# Editing a minibinder against a FeoA-like protein

The target is the ferrous iron transporter FeoA-like domain-containing protein from *Phocaeicola sartorii*.

Target sequence: MKETNVKRRLSGGASPVPLSSLSVGEEAEIVGISRQCTGPQRRRLLDFGIVPGKKIKAVLQSAFGDTIGYFILGTVVGLRKEQAGLVFIKRDHE

Starting binder, the first template: MEELIELPDLNSKIDLELNIIVSRPSTEDYSEETKEAIKKLRKDYYVFPYKAEVEGKIFYIFFLEKKQ

Here is the predicted structure of the unmutated complex.
Amino acid sequence: MKETNVKRRLSGGASPVPLSSLSVGEEAEIVGISRQCTGPQRRRLLDFGIVPGKKIKAVLQSAFGDTIGYFILGTVVGLRKEQAGLVFIKRDHE
Amino acid sequence: MEELIELPDLNSKIDLELNIIVSRPSTEDYSEETKEAIKKLRKDYYVFPYKAEVEGKIFYIFFLEKKQ
């Protein structure tokens, strides 16, 4: 059951989606980090380059633990699905 | 509360509290310091090695799963 109507009609501009929705091989631009992400976790994400305006690409998926490797700023950052779900992106291209 | 482990030969940083792993381009030739750090991690974590190729560069990275 694929919701394709959303791609063409509901994006009256780029709608942010969670980084966890990015499949390996796909690239996107970071919009921001959820307000629910506070304190040390937020600071660590920012330190690793998870900041608005930067390009990020999913490049690796672990066989266990739902960890995905994201390429950003010349590094690969491994995030679990729940952590990636706190990061919002807009899809490349736009 | 913040605990960051560095693996210098891999140019990698691991945040055990937040379970966040950062890796930079590296080789598979690990120093004794890096080998010892991985051995210590295996006391409490399953350590799974992975390789990714991005923009013509090879990244060697470890993902961790905490043992029960």

Every structure here, and every gain, loss or tie in binding, is computed rather than measured.

## Variant 1

Binder Asn19 rests against target Arg80, while binder Glu65 forms a salt bridge with that arginine and a hydrogen bond to the backbone of target Gly65. If p.Asn19Lys + p.Glu65Val were the only difference from the template, would predicted binding remain the same?

No, it would decrease, so the template stands. The variant has no reliable pose. Adding a positive charge and removing a negative one beside an arginine may be unfavorable, but neither edit is tested alone.

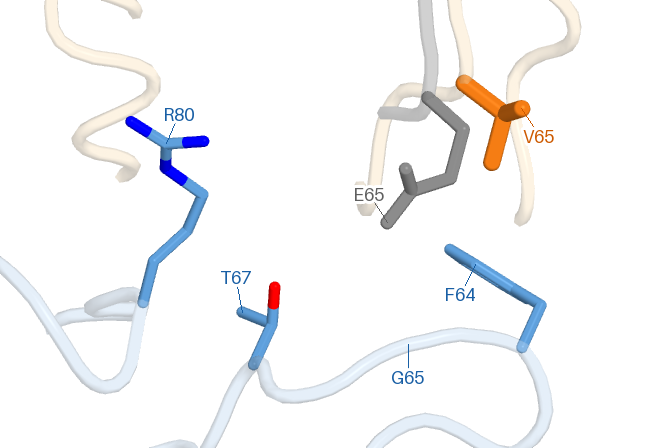
The p.Glu65Val site, with the old side chain gray, the new one orange, and target Phe64, Gly65, Thr67 and Arg80 blue. These views use one predicted model apiece and draw its polar contacts as dashes; the text goes by what most predictions agree on, which may be fewer bonds.

## Variant 2

Does p.Val22Ile, at a strand position touching target Phe48 and Val77, make a better or a worse predicted binder?

Neither; it stays comparable and is not adopted. Ile22 keeps the contact with target Phe48 but loses Val77, while binder Leu4 gains target Arg44. The extra carbon seems tolerated without adding much.

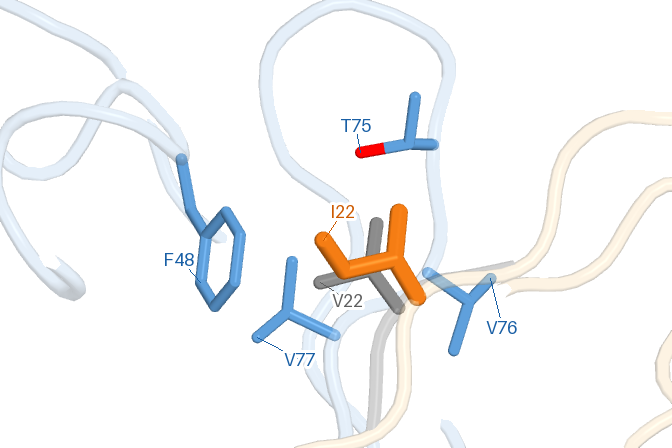
The p.Val22Ile edit beside target Phe48, Thr75, Val76 and Val77.

## Variant 3

Binder Phe59 lies against target Phe71, Gly74, Thr75 and Val76, and binder Glu65 links to target Gly65 and Arg80. Would the p.Phe59Asp + p.Glu65Asn variant be expected to lose grip?

Yes, its predicted grip loosens greatly, and it is dropped. No dependable pose emerges. Replacing an aromatic ring with a charge on a largely nonpolar patch is probably costly, although the second edit may contribute.

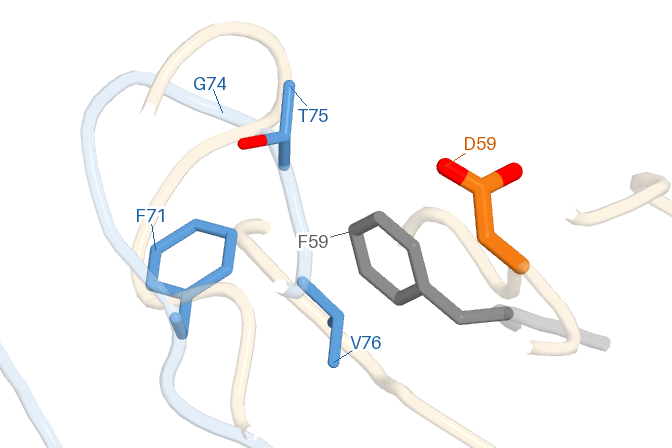
The p.Phe59Asp edit, overlaid on the template's pose, with target Phe71, Gly74, Thr75 and Val76.

## Variant 4

Binder Ile21 shares a backbone hydrogen bond with target Gly78, while Lys35, in the binder's helix, has no lasting target contact. With only p.Ile21Thr + p.Lys35Ile changed, would predicted binding remain the same?

No, it would increase, and this becomes the template. Thr21 keeps the backbone bond, and Ile35 stays off the interface. Binder Ile20 gains target Gln83, while binder Ala52 loses target Leu60. Threonine, like isoleucine, suits a strand, but the contacts do not reveal which edit helps.

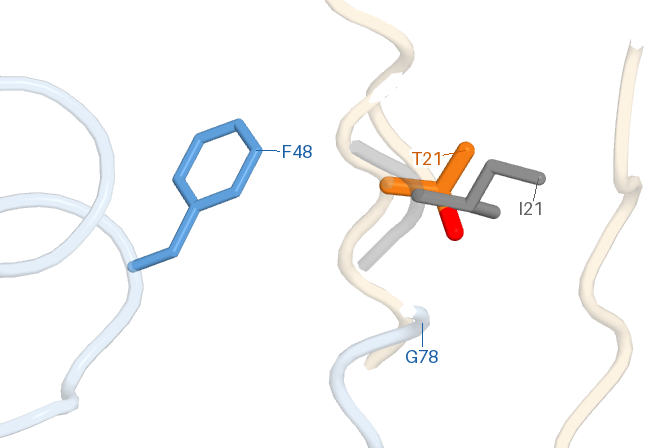
The p.Ile21Thr edit with target Phe48 and Gly78.

## Variant 5

Binder Glu2 forms a salt bridge with target Arg44, and binder Val54 touches target Val59 and Phe71. Does p.Glu2Ala + p.Val54Leu make a better or a worse predicted binder?

A far worse one, with no trustworthy pose, so the template is unchanged. Alanine cannot pair with the arginine's charge, and the longer leucine may fit poorly where valine sits. Either could account for the drop.

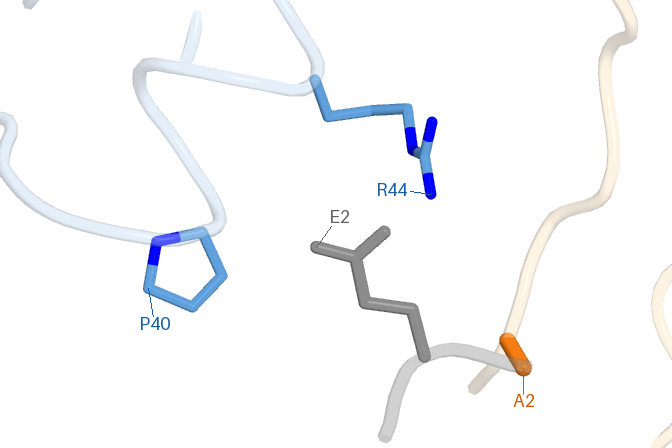
The p.Glu2Ala edit, placed on the template's pose, near target Pro40 and Arg44.

## Variant 6

Would p.Lys40Glu, at a binder helix position with no steady hold on the target, be expected to cost the design any grip?

No, its modelled grip stays about the same, and the edit is left out. Glu40 also finds no partner, and binder Ile20 loses touch with target Leu45. The reversed charge probably lies too far from the interface to matter.

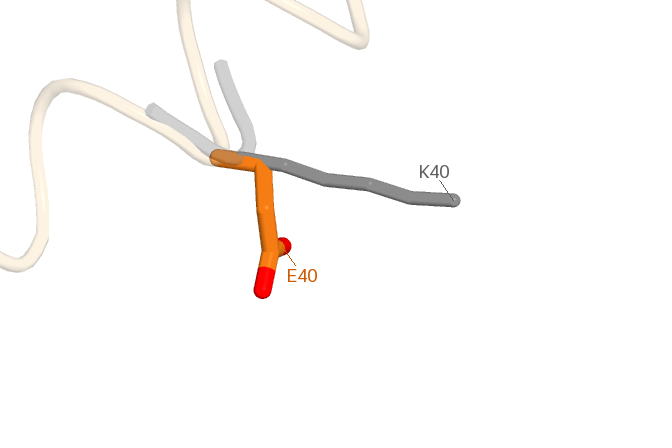
The p.Lys40Glu edit, with no target residue near enough to draw.

## Variant 7

If p.Ala52Ile, at a strand position that currently has no stable target contact, were the only difference from the template, would predicted binding remain the same?

No, it would increase, and the edit is carried forward. Ile52 reaches target Leu60, as does binder Ile61, and binder Val22 gains target Thr75. This edit stands alone and so earns the credit. The larger, branched side chain likely fills nonpolar space that alanine leaves open.

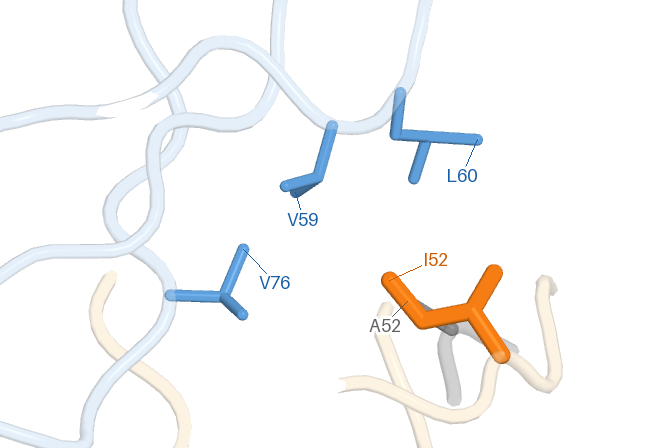
The p.Ala52Ile edit among target Val59, Leu60 and Val76.

## Variant 8

Binder Asn19 only grazes target Gly78, Arg80 and Gln83, while binder Val22 sits against target Phe48, Thr75 and Val77. Is the binder predicted to be better or worse with p.Asn19Ser + p.Val22Phe?

Much worse, and both edits are discarded. The variant cannot be placed with confidence. A phenyl ring may be too bulky where the binder's strand meets the target's, though the serine's effect cannot be separated.

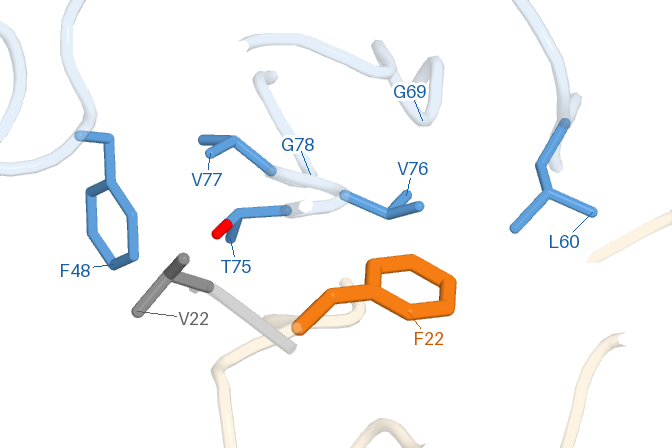
The p.Val22Phe edit with target Phe48, Leu60, Gly69 and Thr75 through Gly78.

## Variant 9

Binder Leu4 brushes target Arg44 and Phe48, and binder Phe59 covers target Phe71 and Gly74 through Val76. Would a p.Leu4Gln + p.Phe59Leu variant lose predicted grip?

Yes, its modelled grip loosens sharply, and the template stays. No convincing pose is found. Leucine is nonpolar but may be a poor substitute for a broad, flat ring, and glutamine could also unsettle the binder's first strand.

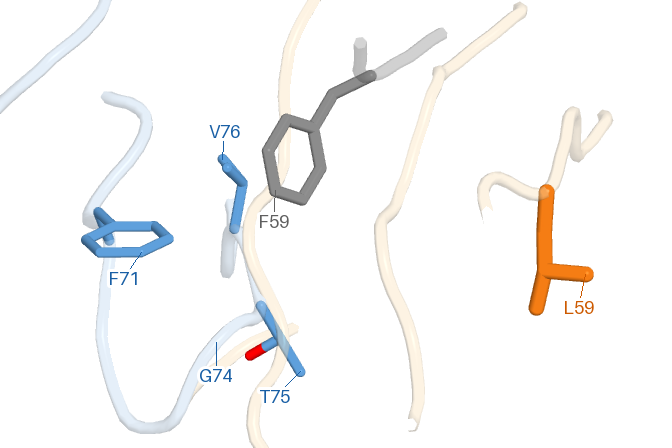
The p.Phe59Leu edit, superimposed on the template's pose, with target Phe71, Gly74, Thr75 and Val76.

## Variant 10

In the present template, binder Val22 touches target Phe48, Thr75 and Val77. If p.Val22Ile were the only difference, would predicted binding remain the same?

Yes, it would remain about the same, and valine is retained. Ile22 touches the same target residues, which suggests that either of these branched side chains serves here.

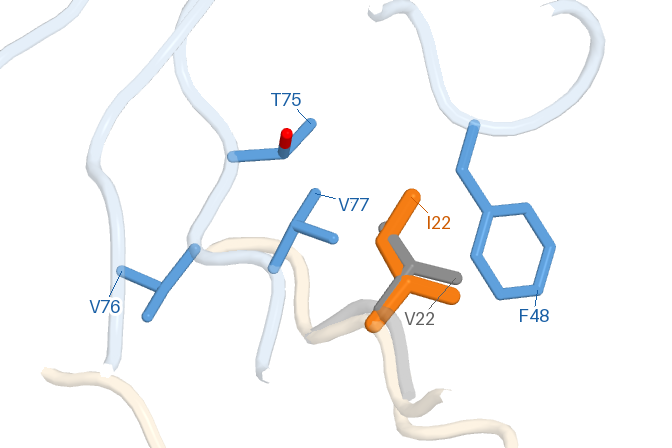
The p.Val22Ile edit next to target Phe48, Thr75, Val76 and Val77.

## Variant 11

Does p.Glu55Arg, at a loop position leaning on target Phe71, make a better or a worse predicted binder?

A far worse one, so glutamate stays. This single edit leaves no reliable pose. The reversed charge or longer side chain may disturb the loop or its approach to the target, but the contact with Phe71 does not by itself explain so large a loss.

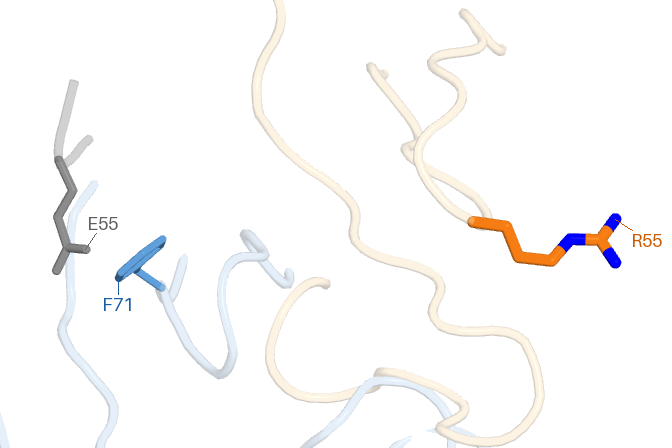
The p.Glu55Arg edit, set on the template's pose, beside target Phe71.

## Variant 12

Binder Ser23 pairs its backbone with that of target Val76, and binder Phe59 lies on target Phe71 and Gly74 through Val76. Would p.Ser23Asn + p.Phe59Met be expected to weaken the grip?

Yes, the predicted grip weakens greatly, and the variant is set aside. Its pose is uncertain. Flexible methionine may not reproduce the ring's packing, and asparagine is generally less suited to a strand.

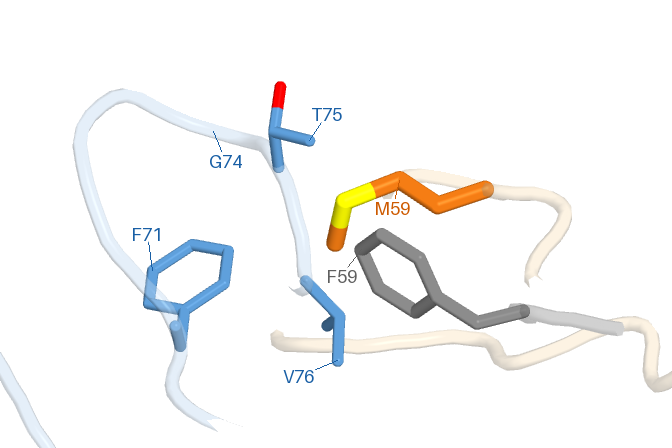
The p.Phe59Met edit facing target Phe71, Gly74, Thr75 and Val76.

## Variant 13

Binder Ser23 has its backbone bond to target Val76, while binder Tyr60 makes no consistent target contact. If p.Ser23Ala + p.Tyr60His were the only difference, would predicted binding remain the same?

No, it would increase, giving a new template. Ala23 keeps the backbone bond, His60 stays off the interface, and binder Ile52 gains target Val76. Binder Asp15 and Val22 stop packing against target Arg44 and Thr75, respectively, and binder Thr21 loses a hydrogen bond to target Gly78, though their backbones stay paired. The serine hydroxyl appears dispensable, but these mixed changes do not clearly explain the gain.

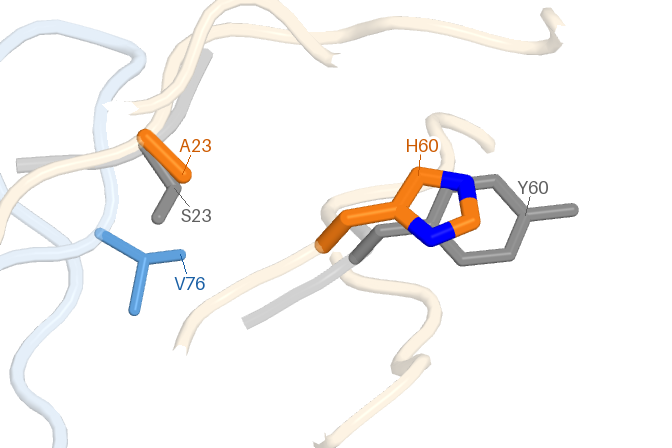
The p.Ser23Ala + p.Tyr60His edits with target Val76.

## Variant 14

Binder Val22 touches target Phe48, and binder Ala23 pairs with target Val76. Binder Ile61 meets target Val76 and Val77, and binder Phe63 meets target Leu60, Ser62, Thr67 and Gly78. Does p.Val22Leu + p.Ala23Gly + p.Ile61Pro + p.Phe63His make a better or a worse predicted binder?

A much worse one, without a credible pose, and nothing is kept. Glycine adds flexibility and proline lacks a backbone hydrogen-bond donor, so the binder's sheet may suffer. No single edit can be blamed.

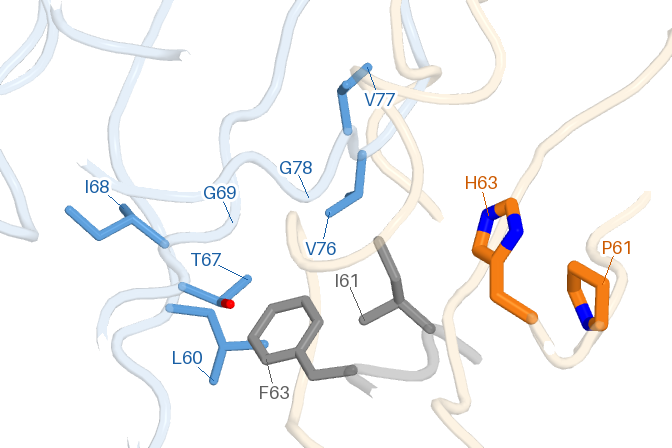
The p.Ile61Pro + p.Phe63His edits, overlaid on the template's pose, with target Leu60, Thr67 through Gly69 and Val76 through Gly78.

## Variant 15

Binder Asn19 touches target Arg80, and binder Ile20 nestles among target Arg44, Leu45, Phe48, Leu79 and Gln83. Binder Tyr50 contacts target Leu60 and Ser62 and hydrogen-bonds to the Ala63 backbone, while binder Ile52 meets target Leu60 and Val76. Would p.Asn19Leu + p.Ile20Leu + p.Tyr50Thr + p.Ile52Met loosen the predicted grip?

Yes, by a wide margin, and the template holds. No pose is dependable. Threonine lacks tyrosine's reach, and reshaping both isoleucines may spoil their fit, but these effects are entangled.

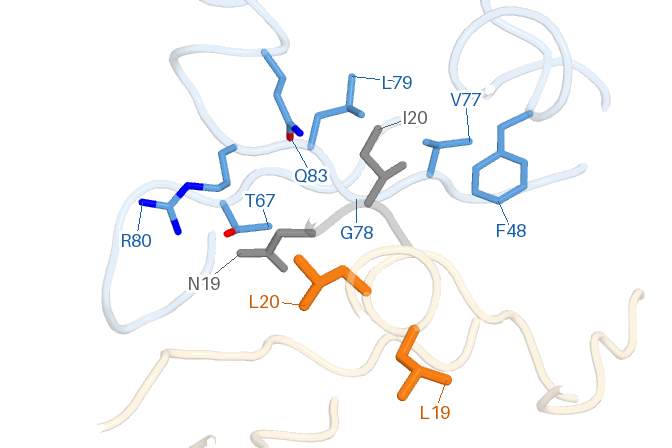
The p.Asn19Leu + p.Ile20Leu edits, placed on the template's pose, with target Phe48, Thr67, Val77 through Arg80 and Gln83.

## Variant 16

Binder Val22 touches target Phe48, and the binder's own Phe48 touches target Phe64. Binder Phe59 covers the patch around target Phe71, and binder Phe63 meets target Leu60, Ser62, Thr67 and Gly78. With p.Val22Arg + p.Phe48Leu + p.Phe59Leu + p.Phe63Leu, would predicted binding remain the same?

No, it would fall steeply, and the variant is rejected. Its placement is unresolved. Removing three aromatic rings and putting a charge at a nonpolar site plausibly undermines packing across the interface.

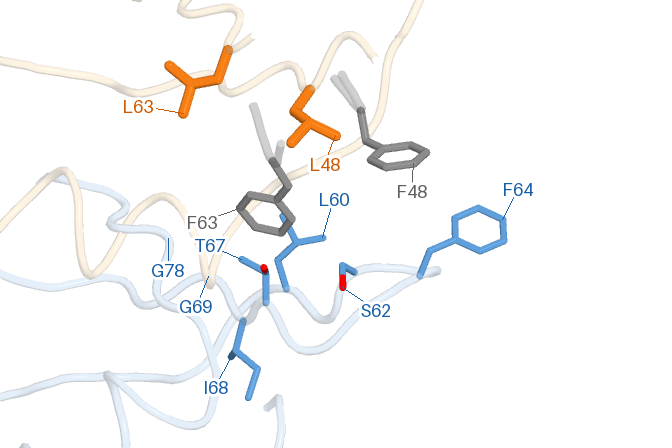
The p.Phe48Leu + p.Phe63Leu edits, set on the template's pose, with target Leu60, Ser62, Phe64, Thr67 through Gly69 and Gly78.

## Variant 17

Binder Met1, Glu3 and Lys13 have no lasting target contacts, while binder Glu65 forms a salt bridge with target Arg80. Is the binder predicted to be better or worse with p.Met1Gln + p.Glu3Pro + p.Lys13Thr + p.Glu65His?

Better, and all four edits enter the template. His65 gives up the salt bridge, lies against target Phe64 and hydrogen-bonds to target Asp66. The other new residues stay off the interface, and binder Ile20 loses target Gln83. Histidine's polar ring may suit this target loop, though the other edits could share the credit.

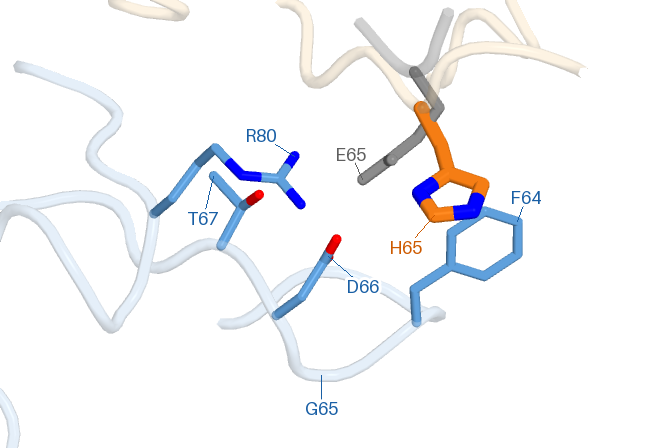
The p.Glu65His edit with target Phe64, Gly65, Asp66, Thr67 and Arg80.

## Variant 18

Binder Asn19 touches target Arg80, and binder Ile20 touches target Arg44, Phe48 and Leu79. Binder Thr21 pairs with target Gly78, and binder Phe59 covers the patch around target Phe71. Would a p.Asn19Leu + p.Ile20Thr + p.Thr21Ser + p.Phe59Leu variant be expected to lose grip?

Yes, its computed grip is far looser, and it is not kept. No clear pose emerges. Smaller side chains at binder positions 20 and 59 may leave nonpolar surface uncovered, although neither edit is isolated.

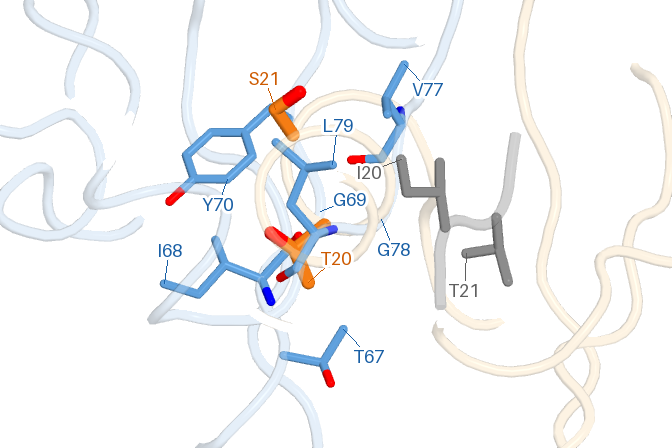
The p.Ile20Thr + p.Thr21Ser edits, superimposed on the template's pose, with target Thr67 through Tyr70 and Val77 through Leu79.

## Variant 19

Binder Ile52 touches target Leu60 and Val76, and binder Val54 touches target Val59 and Phe71. If p.Ile52Trp + p.Val54Leu were the only difference from the template, would predicted binding remain the same?

No, it would decrease, so the template remains. Trp52 spreads over target Val59, Leu60, Phe71 and Val76, while Leu54 retains only Phe71. Binder Glu55 loses target Phe71, and binder Leu18 gains a backbone hydrogen bond to target Arg80. The larger pair may crowd its neighbors, so a wider reach need not mean a better fit.

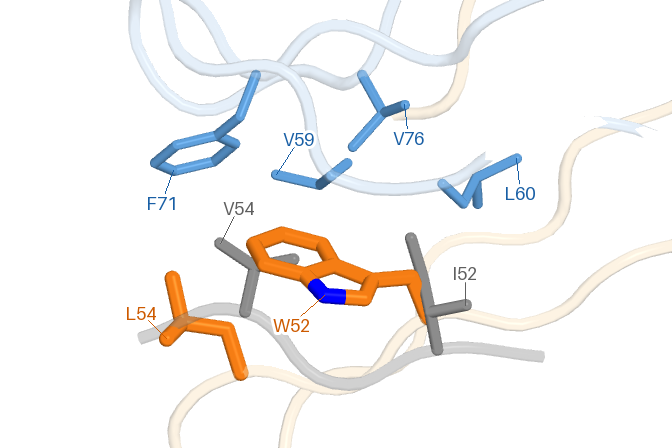
The p.Ile52Trp + p.Val54Leu edits with target Val59, Leu60, Phe71 and Val76.

## Which design comes out best?

Variant 17 does, with a confidently modelled interface and far better predicted binding than the start. It carries p.Met1Gln + p.Glu3Pro + p.Lys13Thr + p.Ile21Thr + p.Ser23Ala + p.Lys35Ile + p.Ala52Ile + p.Tyr60His + p.Glu65His.

Final sequence: QEPLIELPDLNSTIDLELNITVARPSTEDYSEETIEAIKKLRKDYYVFPYKIEVEGKIFHIFFLHKKQ

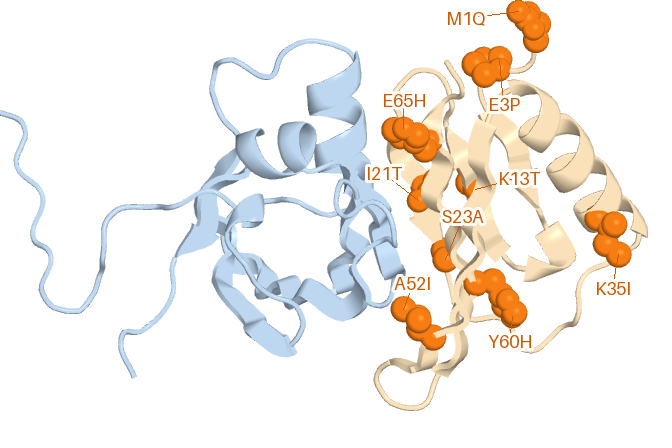
The whole final complex, with the target pale blue, the binder pale orange and side chains that differ from the start as orange spheres.

## What does this target want from a binder?

The predictions favor a binder strand whose backbone pairs with target Gly78 and Val76, here through Thr21 and Ala23. Branched nonpolar side chains accompany it: binder Ile20 meets target Arg44, Phe48 and Leu79, and valine or isoleucine at binder position 22 meets target Phe48. Nearby, binder Asp15 offers target Arg44 a negative charge.

They also favor a closely fitted nonpolar sheet. Binder Phe59 covers the patch around target Phe71, binder Tyr50 and Phe63 meet target Leu60, and binder Phe48 meets target Phe64. Binder Ile52, Val54 and Ile61 complete this surface, with Ile52 the one gain traced to a single edit. At the edge, binder His65 can engage target Phe64 and Asp66 in place of a salt bridge to Arg80.

The predictions disfavor arginine in place of binder Glu55. They also weigh against replacing binder Phe59, enlarging positions 52 and 54 together, putting a ring or charge at position 22, and introducing proline or glycine into the contacting strands, although these warnings all come from combined edits.